Side-chain changes in a minibinder against a 14-3-3 protein

The target was a eukaryotic 14-3-3 domain-containing protein.

Target sequence: MSVNASSETYLERVGIVDKSREAYQAAFDISTENMQPTHPIRLGLALNFSVFYYEILGSREQACELAKKAFDDAIAELDQLTEDSYKDSTLIMQLLRDNLTLWTSDNTEETEEGREN

Starting minibinder sequence: MMTREERLEVIKEQILLIVRNGDPSDNLSTKTMIAAFLLAAALEFSKEELKELFEDLIPEMDPEDAEYILKFYKEIVE

Backbone model:
């Protein structure tokens, strides 16, 4: 069943977007105040909040800023990784970096027109 | 680079991680974090995909966490 994009559906979506941004901001603030930069939950919030900025809000700049700060903060404290969380944390860090690479090189060699350059 | 299926799986695993690692004395922080992931999923995925996500999550949780997830689901779907 396909999704209909009526004007009423669009307005309901905009309301959910605002609620989502507020929820992400609150959750992200809690994680940065209470968790180490390498904590997999803090990293996961950063990843998903950055994707929300990029995919939903259309704000590449904020998405990159959020992802880069989370990645850099985690890199600075890698010695805090534990055996229990190391796999989860490093996977999310890889995803953050992959997104940053993609989002910051949108006008480079990865373009559809110039892959052979 | 993640497929939609991979993105949905990441959301599911993050919610489970929050539930497993939540501080019982700080239930508000746990609920706030779960709500963020669920609201994000509601924007990206169809109601049918959300239903599947909730069906996958419920068996993996304690009844108390499942109750919160179900209340949240009703707010999104209703």
């Amino acid at each position: 069943m396909s999704v209909n994009a009526s004007s009423e559906t669009y307005l309901e979506r905009v309301g959910i977007v605002d609620k989502s941004r507020e929820a992400y901001q609150a959750a992200f603030d809690i994680s940065t105040e209470n968790m180490q930069p390498t904590h997999p939950i803090r990293l996961g919030l950063a990843l998903n909040f950055s994707v929300f900025y990029y995919e939903i809000l259309g704000s590449r700049e904020q998405a990159c800023e959020l992802a880069k700060k989370a990645f850099d903060d985690a890199i600075a404290e890698l010695d805090q990784l534990t055996e229990d969380s190391y796999k989860d944390s490093t996977l999310i860090m890889q995803l953050l970096r992959d997104n940053l690479t993609l989002w910051t090189s949108d006008n480079t060699e990865e373009t559809e027109e110039g892959r052979e350059n | 680079m993640m497929t939609r299926e991979e993105r949905l799986e990441v959301i599911k695993e993050q919610i489970l991680l929050i539930v497993r690692n939540g501080d019982p004395s700080d239930n508000l922080s746990t609920k706030t974090m779960i709500a963020a992931f669920l609201l994000a999923a509601a924007l990206e995925f169809s109601k049918e995909e959300l239903k599947e996500l909730f069906e996958d999550l419920i068996p993996e949780m304690d009844p108390e966490d499942a109750e919160y997830i179900l209340k949240f689901y009703k707010e999104i779907v209703e």

Every structure described here was predicted by computer, and every outcome came from scoring the modelled interface, with nothing measured.

The first mutant, V10M/T32M/F37T/L39H, was about level with the starting design by the score. The binder's M10 settled against the target's L47 and N48, where valine had only grazed N48. But T37 gave up the phenylalanine's packing against target L45 and N48, H39 loosened the hold on target K19 and S20, and M32 kept target I30 while losing A26 and A27. The gain may have offset the losses. The starting design remained the incumbent, the best so far and the basis for the next mutant.

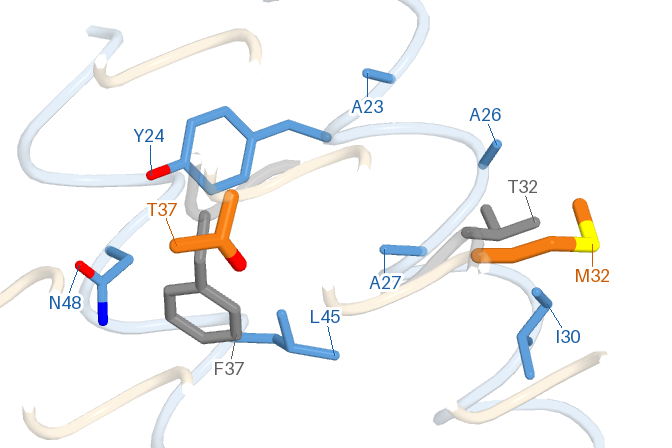
T32M and F37T, with old side chains in gray, new ones in orange, and target residues including I30, L45 and N48 in blue. Each close-up shows one of several predicted models, with close polar atoms joined by dashes; a bond that most other predictions lack is treated as absent in the text.

G22Q/F37Y/A40G/E44K was predicted to strengthen binding. The binder's Y37 kept the ring's contacts with target L45 and N48 and added hydrogen bonds to the backbone of target G44 and L45, presumably through its hydroxyl. Binder K44 formed a salt bridge with target E55, a residue that glutamate would tend to repel. Binder G40 touched target Y24 more lightly than alanine had, and position 22 stayed out of contact. The new polar bonds were plausible causes, though no change was isolated. All four were carried forward.

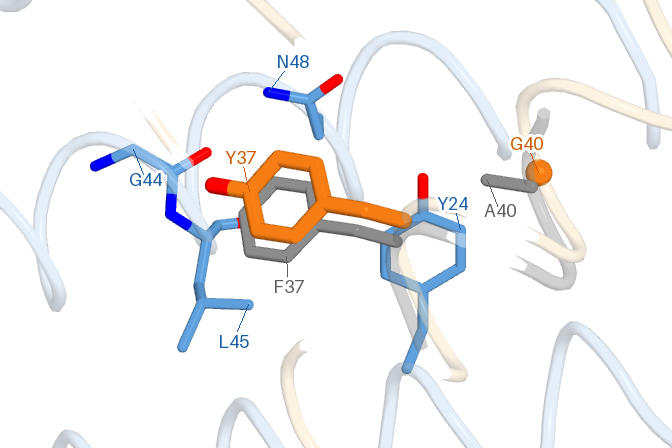
F37Y and A40G beside target Y24, G44, L45 and N48.

With A36I/L39T/F45Q, predicted binding was far weaker. The mutant could not be placed reliably on the target, so only the old contacts offered clues. Binder A36 had sat against target A23 and Y24, binder L39 had lain along target K19 and S20, and binder F45 had made no steady contact. A branched isoleucine may have crowded the alanine's space, but the other changes could also have contributed.

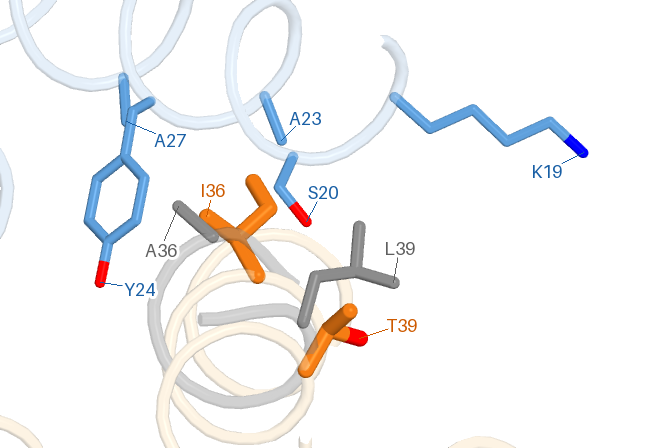
A36I and L39T laid onto the earlier design's pose, near target K19, S20, A23 and Y24.

M33T alone was expected to hurt badly. In the binder's second helix, methionine had reached across the target's A27, I30, I41 and L45, and with threonine no dependable binding arrangement emerged. A long, flexible, nonpolar side chain suits such a broad hydrophobic patch, and threonine was probably too short and polar to cover it.

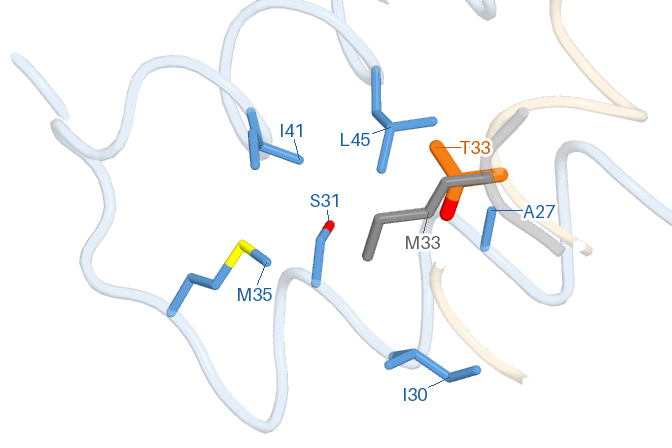
M33T among target A27, I30, I41 and L45.

V10F was far superior to the incumbent by the score. Valine, in the binder's first helix, had only brushed target L47 and L95, whereas phenylalanine rested against target G44, L47, N48 and I92. Glycine leaves room on a helix surface, and the ring probably filled the space beside target G44, burying nonpolar surface beyond valine's reach. This mutant became the incumbent.

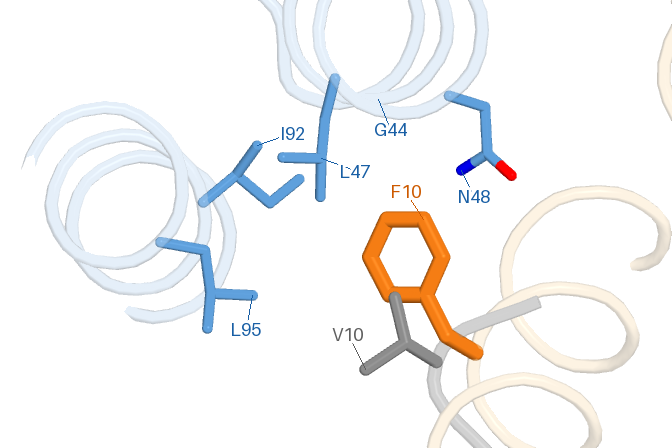
V10F with target G44, L47, N48, I92 and L95.

L39Y left predicted binding about the same. Tyrosine lay against target K19 and S20 just as leucine had, and the binder's I76 picked up a contact with target I16. The larger ring seemed to add little here, and the incumbent kept its leucine.

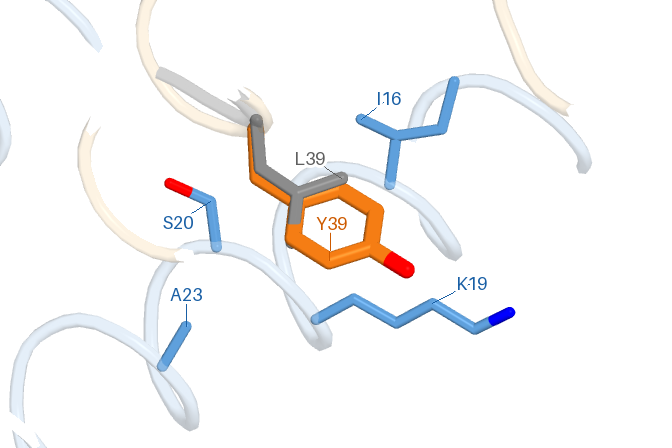
L39Y alongside target I16, K19, S20 and A23.

R7M/A36G/Y37R/K44R was expected to be a much weaker binder. Binder M7 met target V51 but forfeited the arginine's salt bridge to target E55, while G36 retained only a faint touch on target A23 and Y24. Binder R37 traded the tyrosine's hydrogen bonds for one to the backbone of target I41 and lost target N48. Binder R44 preserved its bridge to target E55, so the damage more likely lay among the other three changes.

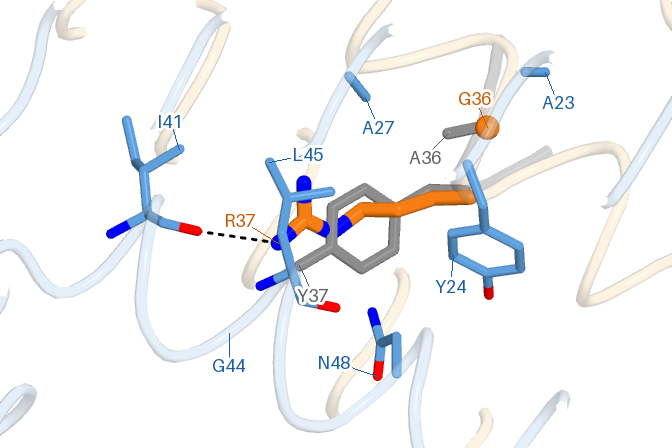
Y37R and A36G near target A23, Y24, I41, G44, L45 and N48.

N21E made no real difference by the score. The asparagine, in the first helix, had lacked a steady partner, and glutamate merely skimmed target H39 and I41. Elsewhere, binder L43 lost its contact with target F52. The change was not kept.

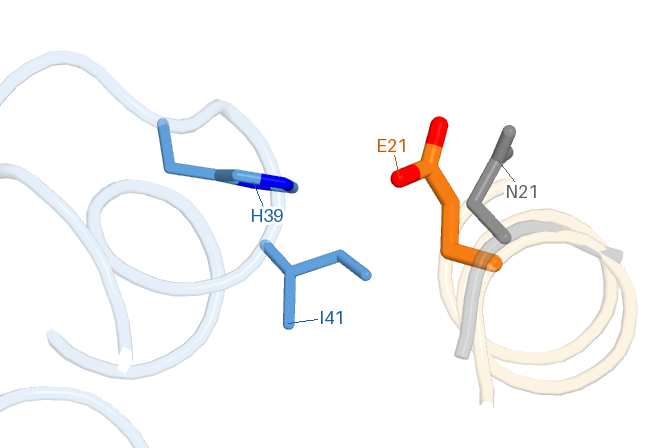
N21E next to target H39 and I41.

T32I was expected neither to help nor to hurt. Isoleucine covered the same target residues as threonine, A26, A27 and I30, while binder F10 slipped off target G44. Both side chains branch close to the backbone, and that shared shape may have made them interchangeable here. The incumbent stood.

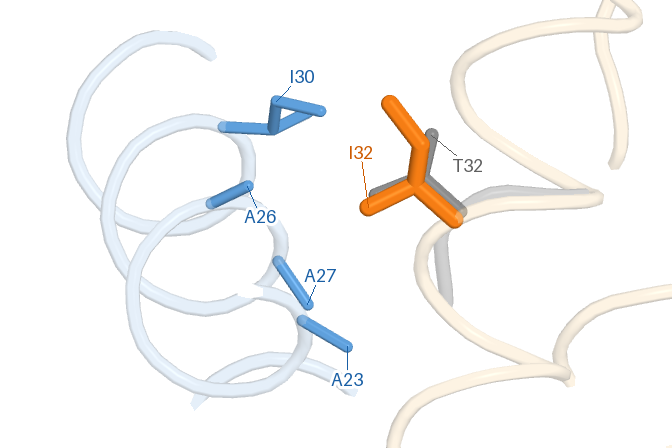
T32I against target A23, A26, A27 and I30.

Predicted binding was essentially unchanged by L39A. Alanine still met target S20 but no longer reached K19, and binder K44 lost its contact with target I56. Since both shrinking and enlarging it were tolerated, the side chain at binder position 39 appeared to contribute little in this incumbent. Leucine stayed.

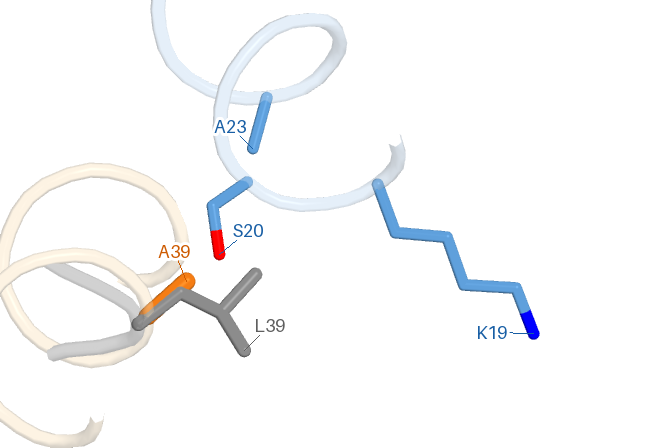
L39A with target K19, S20 and A23.

G40N was predicted to weaken binding sharply. Glycine had lightly touched target S20 and Y24, and asparagine both pressed against that tyrosine and hydrogen-bonded to it. Farther away, however, binder M2 lost target L95 and binder F10 lost target G44. Making room for the side chain may have shifted the whole binder, costing more than a local hydrogen bond could repay.

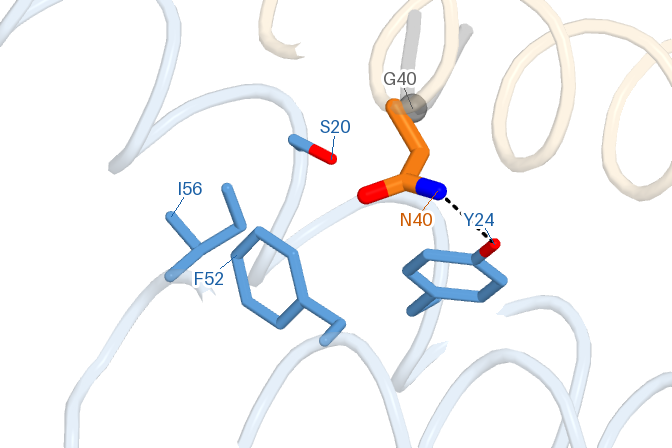
G40N among target S20, Y24, F52 and I56.

I11Q/L39S/L43Y was far inferior by the score. Binder Q11 gained a hydrogen bond to target N48, binder S39 a backbone hydrogen bond to target S20, and binder E75 a salt bridge with target K19. Yet Y43 lost the leucine's contact with target F52 while keeping I16, V17 and I56, and binder F10 and K44 parted from target G44 and I56, respectively. Disturbed nonpolar packing may have outweighed the polar gains, though no single change could be blamed.

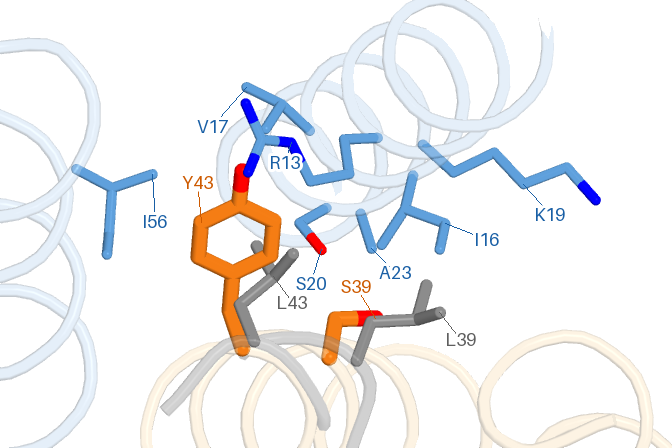
L43Y and L39S near target I16, V17, K19, S20 and I56.

L43D was expected to be a far weaker binder than the incumbent. Leucine had nestled among the target's I16, V17, F52 and I56, and with aspartate the binder's placement became uncertain. Burying a charge among hydrophobic side chains means stripping away its water with little in return, which probably explained the result.

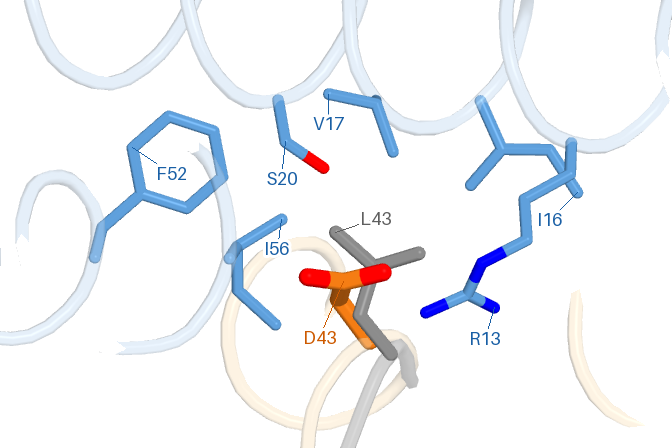
L43D laid onto the earlier design's pose, with target I16, V17, F52 and I56.

For R7E/A36I/Y37T, predicted binding was much weaker, and no trustworthy complex emerged. Each change had a possible cost. Binder E7 put a negative charge where arginine had paired with target E55, I36 added bulk where alanine had fitted against target A23 and Y24, and T37 removed the tyrosine that had bonded to the backbone of target G44 and L45. Their shares could not be separated.

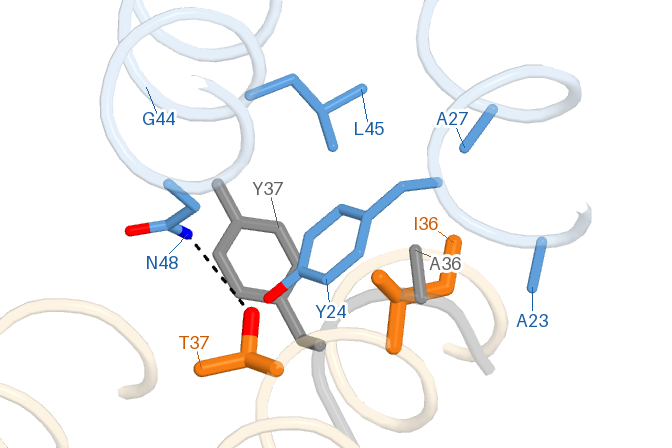
A36I and Y37T beside target A23, Y24, G44, L45 and N48.

Q14R/T32I/Y37H was expected to hurt severely, and its position on the target was too uncertain to interpret. T32I had been harmless alone, so suspicion fell on the other two. Binder Q14 had lightly touched target P40, I41, G44 and I92, a nonpolar setting for a large, charged arginine. Histidine at binder position 37 probably could not reach the target backbone as tyrosine had.

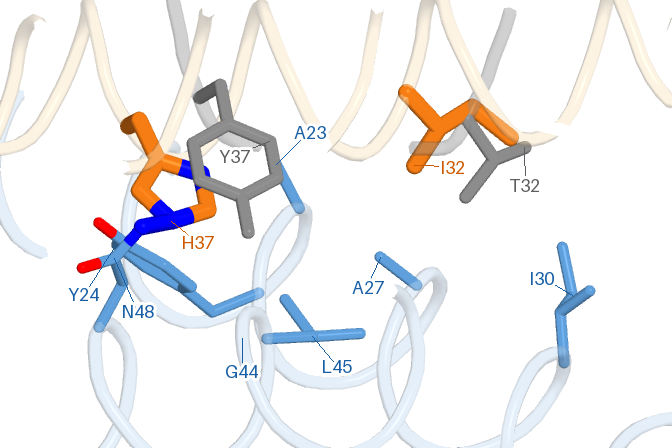
T32I and Y37H with target A27, I30, G44, L45 and N48.

I76L was predicted to strengthen binding. Isoleucine, in the binder's fourth helix, had made no steady target contact. Leucine just reached target I16, and the neighbouring binder E75 formed a salt bridge with target K19. Leucine suits a helix better and may have let this end settle closer, although such modest contacts did not fully explain the gain. This mutant became the incumbent.

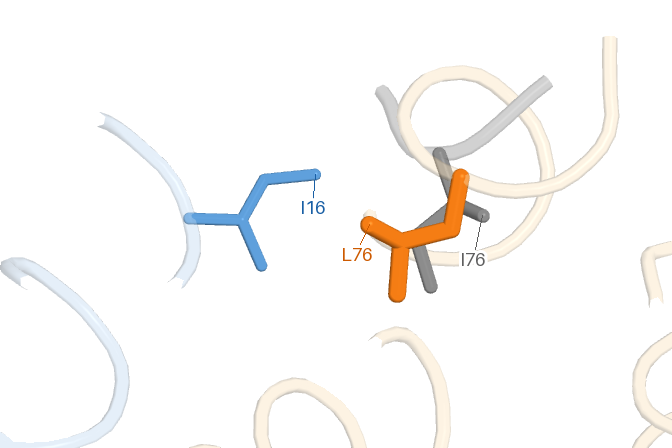
I76L beside target I16.

E75Q was about equal to the new incumbent by the score. Glutamine lost the salt bridge with target K19 and found no other steady partner. That suggested the bridge was worth little, and was unlikely to be the main reason for the gain from I76L. Glutamate was retained.

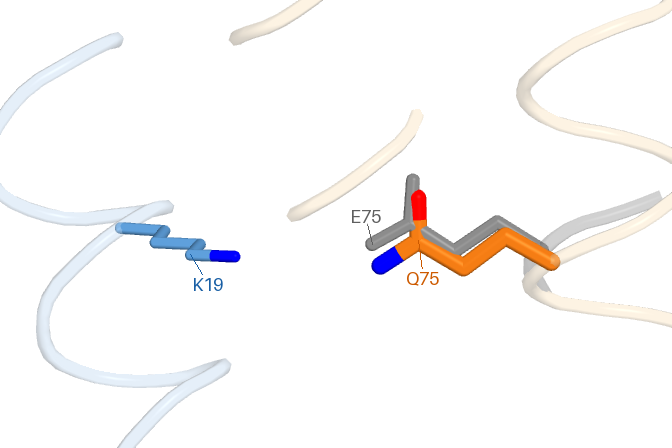
E75Q beside target K19.

N21E/T32I/L39Y was expected to be a stronger binder. Binder E21 leaned on target I41, which asparagine had only grazed, and I32 kept the contacts with target A26, A27 and I30. Binder Y39 added target I16 to K19 and S20, while binder L76 now sat firmly against that same I16. Each change had been neutral alone, before I76L was adopted. Small gains may have added up, or the tyrosine and leucine may have cooperated around target I16. All three changes entered the incumbent.

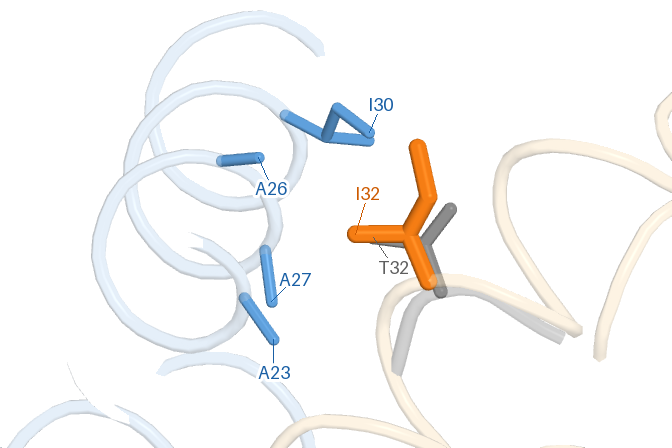
T32I with target A23, A26, A27 and I30.

R7K/L17I/S29E/A36S was far inferior by the score. Binder K7 kept the salt bridge to target E55 and also bonded to the backbone of target N117. Binder E29 still met target I30, and S36 stayed against target A23 and Y24, adding a backbone hydrogen bond to the latter. However, binder I17 lost target P40, and binder F10 lost target G44. A hydroxyl in the alanine's snug site may have been costly, but the contacts did not clearly explain so large a drop.

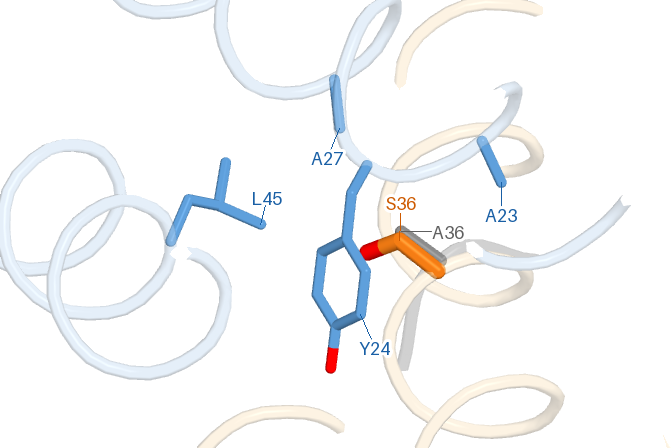
A36S among target A23, Y24, A27 and L45.

The best design overall therefore carried V10F/N21E/G22Q/T32I/F37Y/L39Y/A40G/E44K/I76L, and its predicted binding was far stronger than that of the starting design.

Final sequence: MMTREERLEFIKEQILLIVREQDPSDNLSTKIMIAAYLYGAALKFSKEELKELFEDLIPEMDPEDAEYILKFYKELVE

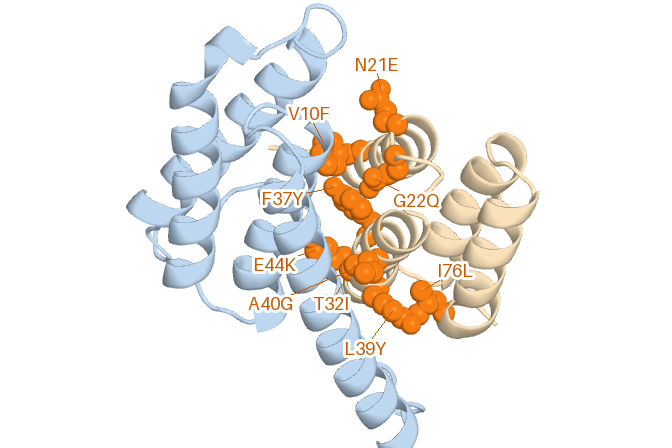
The whole final complex, with the target in pale blue, the binder in pale orange, and side chains that differ from the start as orange spheres.

Against this target, the predictions most clearly favored three hydrophobic anchors on the binder, each supported by a single change. These were an aromatic ring at position 10 against target G44, L47, N48 and I92, a long nonpolar chain at 33 across target A27, I30, I41 and L45, and a leucine at 43 among target I16, V17, F52 and I56. Evidence from combined changes also favored tyrosine at binder position 37 to bond with the target backbone, alanine at 36, and positive charges at 7 and 44 facing target E55.

Around that core, the predictions favored leucine at binder position 76 near target I16, and then binder E21, I32 and Y39 as a set, while positions 39 and 75 were forgiving of single changes. They argued against short polar or charged residues at 33 and 43, against replacing the glycine at 40 with something as large as asparagine, and probably against added bulk at 36. Extra hydrogen bonds were a poor trade when the hydrophobic anchors lost contacts along the way.